# Editing a helical minibinder against a Solanaceae S-protein homolog

The target is an S-protein homolog from the Solanaceae.

Target sequence: MKTVFSILLVLSCLFLQQRNAISKTHVHVVDGLASNNPPLKLHCASGDNELGWHYPKPGDDFNFSFTPSEVVTTIFFCHFWWGAKDSAFEVYNTDGNCGKDNSQICYWLVKEDGFYFAHDHESPPASAYVKKSGW

Starting minibinder: QRYFRDDFGNLVSAEDLEREAREAERIARRYGPAAARMVRRLRRRLRRGDQKAAFLLRFAAHVYEQYERRNQ

Folding the sequences together gives this model.
Amino acid sequence: MKTVFSILLVLSCLFLQQRNAISKTHVHVVDGLASNNPPLKLHCASGDNELGWHYPKPGDDFNFSFTPSEVVTTIFFCHFWWGAKDSAFEVYNTDGNCGKDNSQICYWLVKEDGFYFAHDHESPPASAYVKKSGW
Amino acid sequence: QRYFRDDFGNLVSAEDLEREAREAERIARRYGPAAARMVRRLRRRLRRGDQKAAFLLRFAAHVYEQYERRNQ
Repeated sequence: MKTVFSILLVLSCLFLQQRNAISKTHVHVVDGLASNNPPLKLHCASGDNELGWHYPKPGDDFNFSFTPSEVVTTIFFCHFWWGAKDSAFEVYNTDGNCGKDNSQICYWLVKEDGFYFAHDHESPPASAYVKKSGW
Repeated sequence: QRYFRDDFGNLVSAEDLEREAREAERIARRYGPAAARMVRRLRRRLRRGDQKAAFLLRFAAHVYEQYERRNQ
């Protein structure tokens, strides 16, 4: 009985410690357009780093990861161009998109009518996506 | 007068960029304290002549200006 409790306490501590020490947040930006004509162009950055310019094709998954700070807020933002349309918004904010849900994985899906968001799913099903904005 | 380069290589005066930064911070405060803190940090780096901060600040300014226009 006491040996089982000790093992459970150690496993619980290791699980919690692992979650806190190595936990990364992943943000995915998926090209959900039916065609690459016109092409999709995107540019992402944080308050500290450039993530560069990207030209995904339909089905491509641009993604990045980072370790969230417990002290400093984190914001990533992206600008999207598609033909004559453009839109820019935060894809992660400690106090907003993805971050307020304490999510470790978030997906943005770019579609012809706008931008869809899902969280806490690896490869989210269509039903997990919620429309956040149009173009 | 000091100048910075934008992401297309065009020169931007420090005065114009500071004006953009003030407006960006005003707008960012409406969306939350995290956005406001980020813009303030970038503004401090900008005042020290940090070219990377100038570029990131203009990008952030555009993001928050789009939010403002869409909410009018």

All structures and binding outcomes described here come from computation, and none has been measured.

## The binder's third helix and the target's strands

The first step, V63F, makes the modelled interaction much weaker. The binder's Val63, in its third helix, rests against target Phe77, Ala88 and Phe89. Phenylalanine keeps these partners and reaches target Glu90, while the binder's Tyr64 stops packing against that glutamate. New hydrogen bonds to the target backbone do not compensate, and the ring may simply be too bulky here.

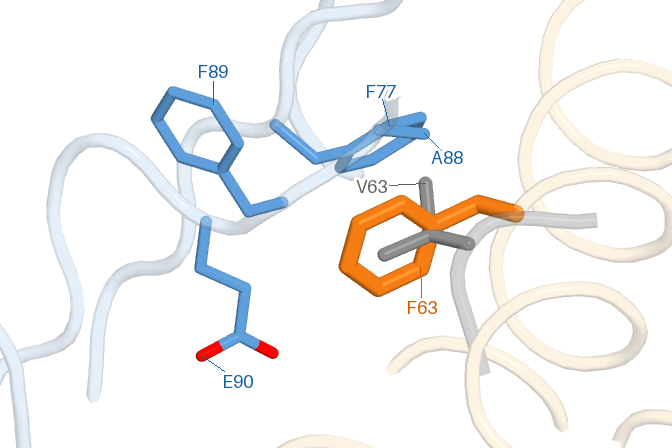
V63F, with the old side chain in gray, the new one in orange, and target Phe77, Ala88, Phe89 and Glu90 in blue. Here and below, any dashes link polar atoms that lie close in one sampled model; only those that persist from model to model count as bonds in the text.

The next step combines R41F, F55V and Y64W, and underperforms badly in silico. In the current lead, still the starting design, Arg41 forms a salt bridge with target Asp48, Phe55 lies against target His43 and Glu50, and Tyr64 hydrogen-bonds to target Glu90. The variant has no reliable placement, so the loss cannot be traced to one edit.

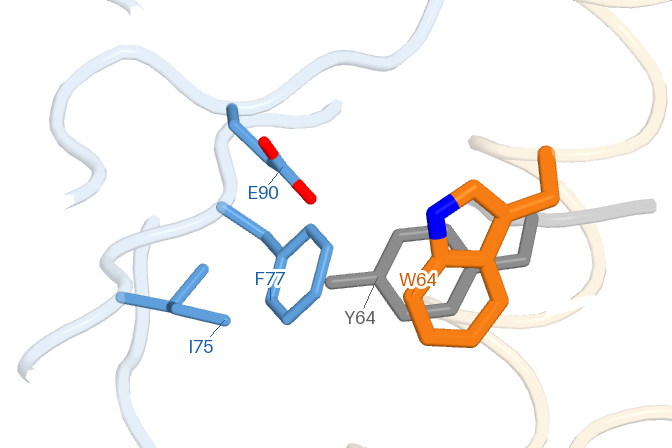
Y64W beside target Ile75, Phe77 and Glu90.

A60K yields a far poorer predicted binder. The binder's Ala60 sits against target Phe77, and with lysine there the model finds no convincing complex. Burying a charge against this hydrophobic surface is probably costly.

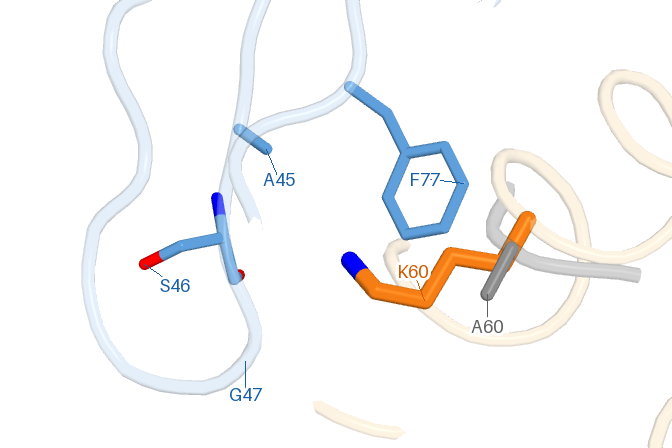
A60K near target Ala45, Ser46, Gly47 and Phe77.

## The second helix and the target's loops

With R37P, the modelled interaction gets weaker. The binder's Arg37 offers a hydrogen bond to target Thr73 and a salt bridge to target Asp95, whereas proline makes no lasting contact. Proline may also distort the second helix, which would fit the loss of the hydrogen bond from binder Arg45 to the backbone of target Gly47.

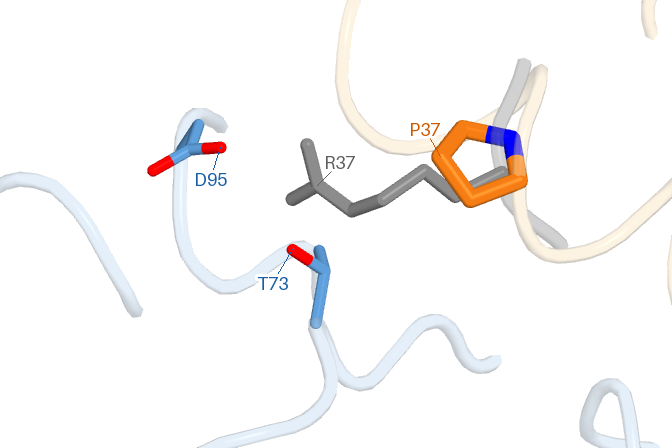
R37P with target Thr73 and Asp95.

## The surface around target Phe77 and its borders

Together, F59H, A60Q and V63E give a much poorer predicted binder. The binder's Phe59 spreads across target His43, Cys44, Ala45, Phe77, Cys78 and His79, and its Ala60 and Val63 also touch Phe77. No dependable arrangement emerges once all three are polar. The patch likely needs nonpolar cover, though the separate effects are unknown.

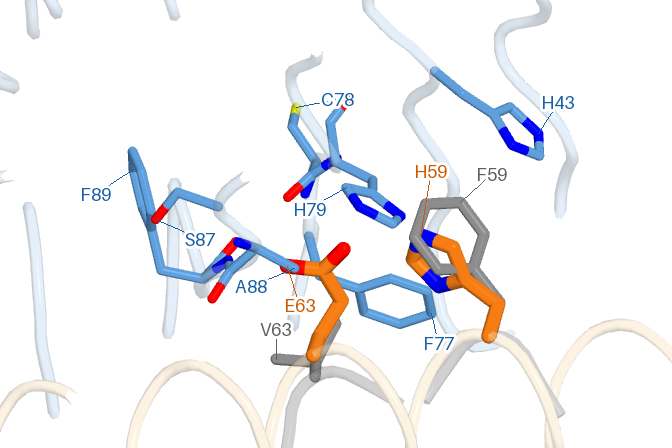
F59H and V63E laid onto the earlier design's pose, with target His43, Phe77, His79, Ala88 and Phe89.

Y64R underperforms by a wide margin in silico. The binder's Tyr64 both packs against and hydrogen-bonds to target Glu90. Arginine could in principle pair with that acid, yet the variant cannot be placed with confidence. Opposite charge alone apparently does not replace the fit of the tyrosine ring and its hydroxyl.

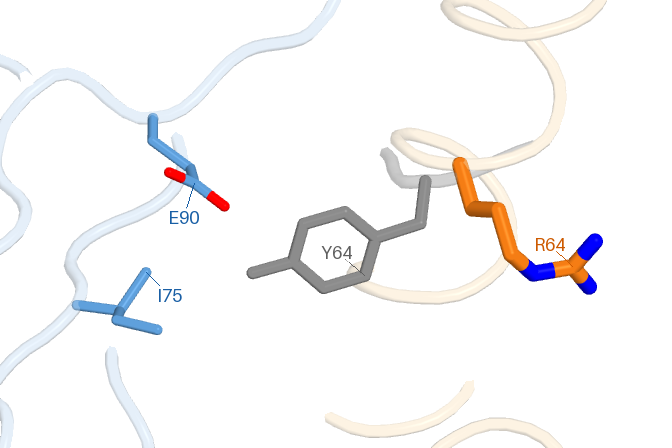
Y64R next to target Ile75 and Glu90.

Combining A34T, F55Y and A60I greatly weakens the modelled interaction. On the binder, Thr34 keeps alanine's contact with target Thr73, adds Ile75 and Thr94, and hydrogen-bonds to Asp95. Tyr55 hydrogen-bonds to target His43 but leaves Glu50, and Ile60 stays on target Phe77. Meanwhile, binder Gln66 loses its hydrogen bond to target Asp86 and its packing against Ala88. The contacts single out no cause, but they show that added hydrogen bonds need not improve a design.

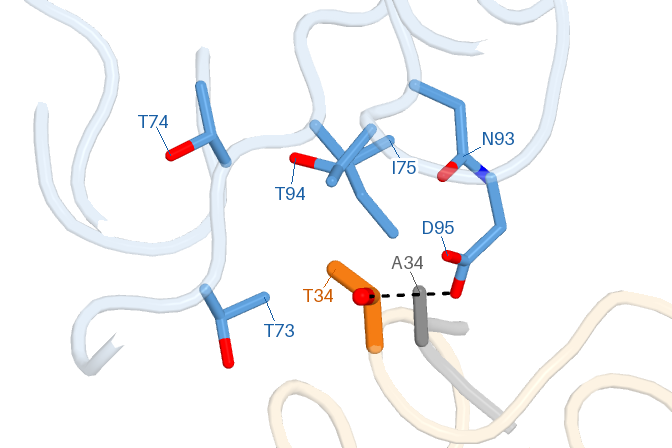
A34T among target Thr73, Ile75, Thr94 and Asp95.

Pairing F55H with Y64R also produces a far poorer predicted binder. The edits replace the binder rings that lie against target His43 and Glu50 and against target Glu90, and the resulting pose is uncertain. Because Y64R does similar harm alone, this step says little about histidine at position 55.

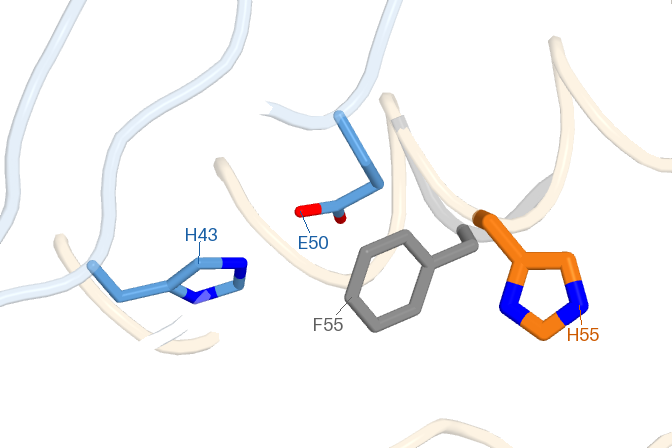
F55H laid onto the earlier design's pose, beside target His43 and Glu50.

F55L outperforms the current lead in silico and takes its place. Leucine gives up the phenylalanine's contacts with target His43 and Glu50 and finds no stable partner, while binder Leu42 comes to rest on target Gly47. The smaller side chain may let the helices settle more comfortably in this pose, although the contacts do not clearly explain the gain.

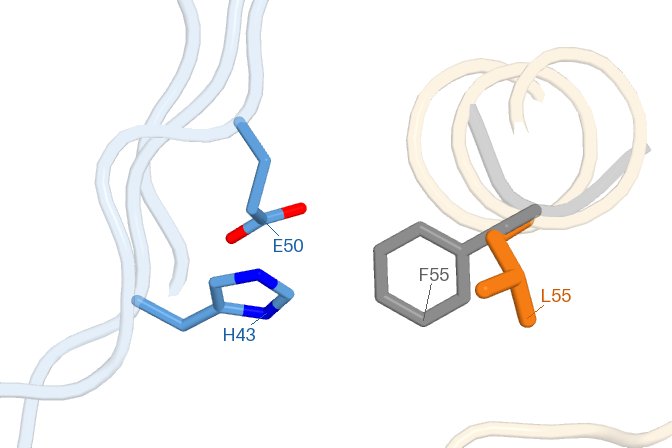
F55L with target His43 and Glu50.

## The middle of the third helix

Adding F59A to the current lead makes the modelled interaction much weaker. Of the broad target surface that the binder's Phe59 covers, alanine retains only Phe77. The binder shifts, its Leu56 leaves target Asp48, and its Gln66 loses hydrogen bonds to target Asp86 and the Ala88 backbone. In this background, nothing seems to make up for the missing ring.

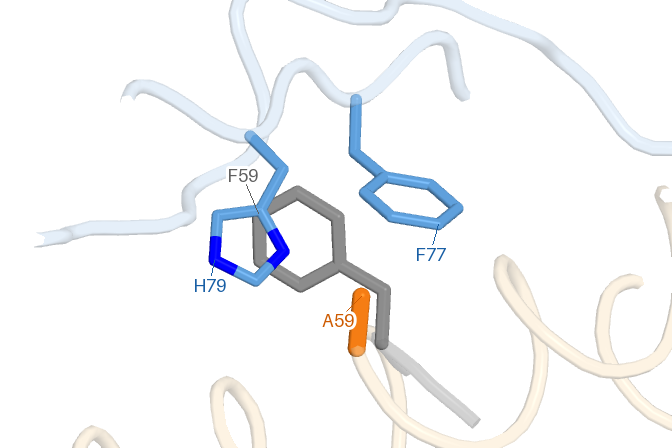
F59A near target Phe77 and His79, with the old binder laid onto the new pose.

A60L is a far poorer predicted binder than the current lead. The edit keeps the binder position facing target Phe77 nonpolar, but leaves no trustworthy model of the complex. With bulky Phe59 next door, there may be too little room for leucine.

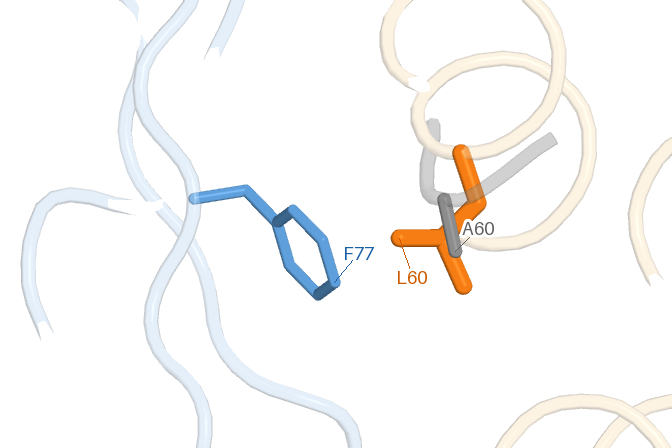
A60L facing target Phe77.

F59A together with H62I strengthens the modelled interaction, and the variant becomes the current lead, carrying F55L as well. The binder's Ala59 again touches only target Phe77, and Ile62 takes over from histidine against target His79. Further along, binder Tyr67 gains packing against target Glu90, and binder Arg70 hydrogen-bonds to the backbone of target Ala88. Since F59A alone is harmful in the same background, H62I makes the difference. A branched, nonpolar side chain may seat the helix better once the ring is gone, but H62I is never tested beside Phe59.

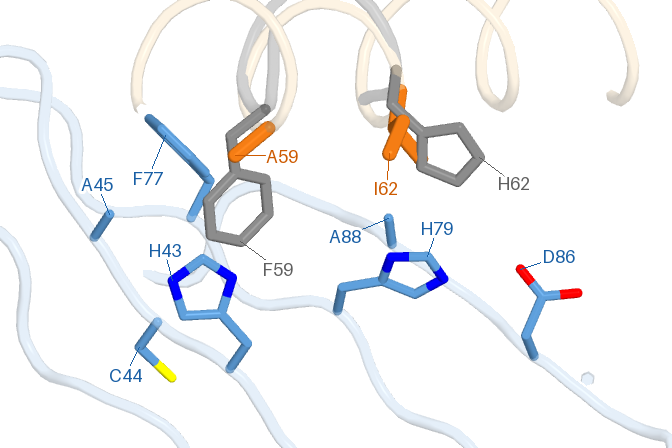
F59A and H62I with target His43, Ala45, Phe77, His79 and Ala88.

## Along both contacting helices

The combination of A34H, M38N and R41N underperforms severely in silico. In the current lead's second helix, Ala34 touches target Thr73 and Ile75, Met38 lies across target Gly47, Ile75 and Phe77, and Arg41 pairs with target Asp48. The variant has no credible binding arrangement. Crowding at position 34, lost hydrophobic cover at 38 and lost charge at 41 could each contribute.

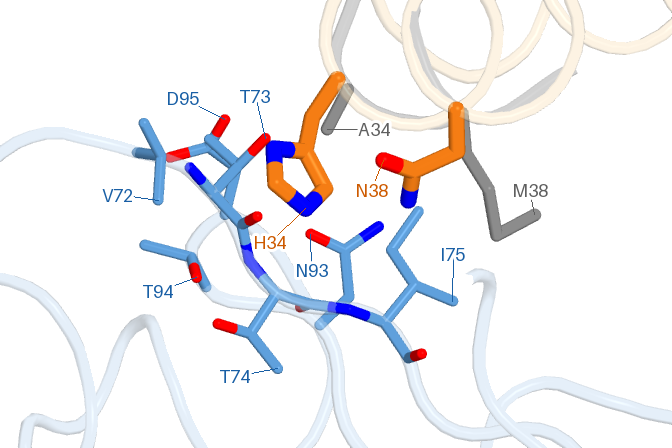
A34H and M38N laid onto the earlier design's pose, near target Thr73, Ile75, Thr94 and Asp95.

L55F, A60L and Y67R together give a better predicted binder, and all three pass into the current lead. The pose shifts, so the binder's restored Phe55 meets target Trp53 rather than its original partners. Binder Leu60 packs against target Phe77. Binder Arg67 forms a salt bridge with target Glu90, replacing the tyrosine's packing on Phe89 and Glu90 and its backbone hydrogen bond.

Elsewhere, the binder's loop residue Asp7 moves from target Trp53 to Trp81, joined there by binder Phe8, and binder Leu56 reaches target His43. Binder Arg37 and Leu42 release target Thr73 and Gly47, respectively. No single edit can be credited, but Leu60 is now tolerated, plausibly because Ala59 leaves room for the helix to reposition.

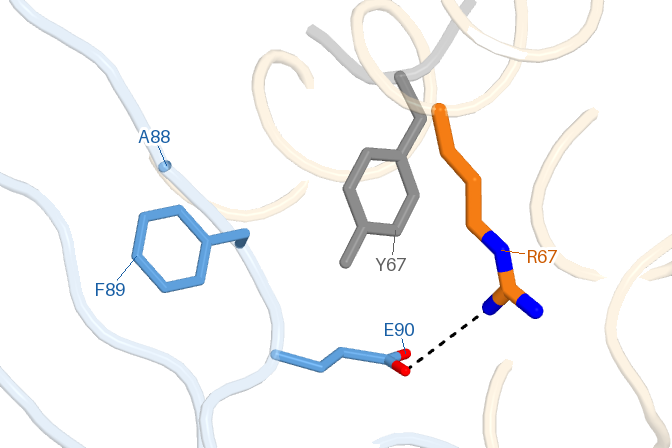
Y67R beside target Ala88, Phe89 and Glu90.

With A59N, the modelled interaction becomes much weaker. In the current lead, Ala59 packs against target Phe77 and His79, and asparagine trades this for a hydrogen bond to His79. Binder Leu56 loses target His43 and Ala45, although binder Phe55 gains His43. The hydrogen bond probably does not repay the cost of burying an amide and disturbing nearby packing.

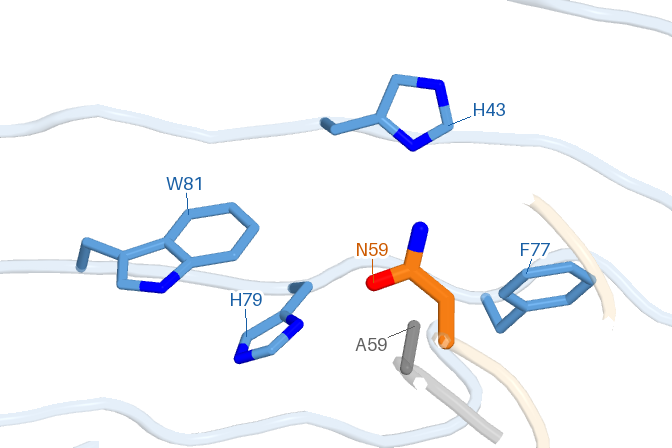
A59N among target His43, Phe77, His79 and Trp81.

V63I leaves the modelled interaction essentially unchanged, and the current lead keeps valine. Isoleucine preserves the contacts with target Ala88 and Phe89 and adds Phe77, while binder Gln66 loses its hydrogen bond to the backbone of target Ala88. The gain and loss may cancel, and the site appears to accept a modest increase in aliphatic bulk.

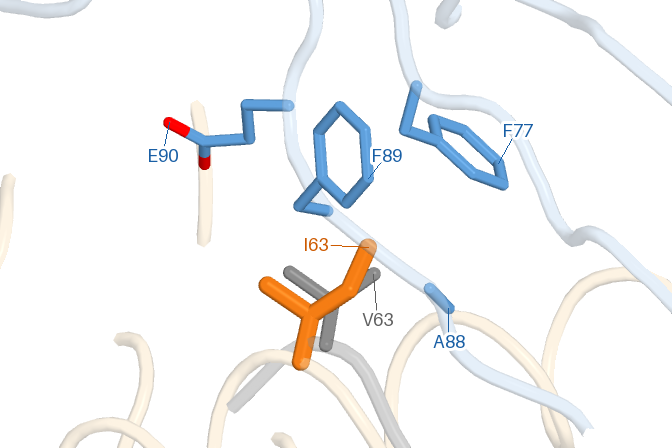
V63I with target Phe77, Ala88, Phe89 and Glu90.

## The assembled interface

The best design overall differs from the start by F59A, A60L, H62I and Y67R, with position 55 back at phenylalanine. It is a far better predicted binder than the starting design, and its interface is modelled with confidence.

Final sequence: QRYFRDDFGNLVSAEDLEREAREAERIARRYGPAAARMVRRLRRRLRRGDQKAAFLLRALAIVYEQRERRNQ

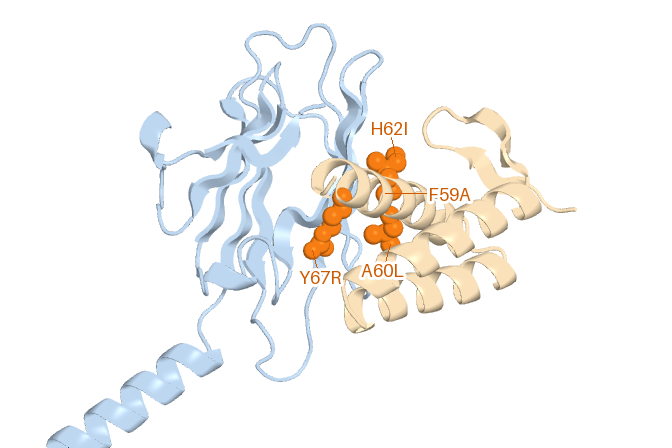
The final complex, with the target in pale blue, the binder in pale orange and the side chains that differ from the start as orange spheres.

## What the target wants from a binder

The predictions favor nonpolar cover for the target's strands around Phe77, supplied by binder Met38, Leu56, Ala59 and Leu60. Beside these, branched aliphatic side chains suit binder position 62, against target His79, Ser87 and Ala88, and position 63, where valine and isoleucine serve about equally against target Ala88 and Phe89. At the margins, binder Ala34 meets target Thr73, Lys52 and Phe55 lie against target Trp53, and Asp7 and Phe8 against target Trp81.

The favored polar contacts border this core. Binder Tyr64 and Arg67 engage target Glu90, binder Gln66 hydrogen-bonds to target Ser87 and the Ala88 backbone, and the backbone of binder Asp7 bonds to target Lys41.

The predictions disfavor asparagine at binder position 59, lysine at 60, phenylalanine at 63, arginine at 64 and proline at 37. They also suggest choosing side-chain sizes together: Ala59 is favored only in the company of Ile62, and Leu60 only in a design that also has Ala59, Ile62, Phe55 and Arg67.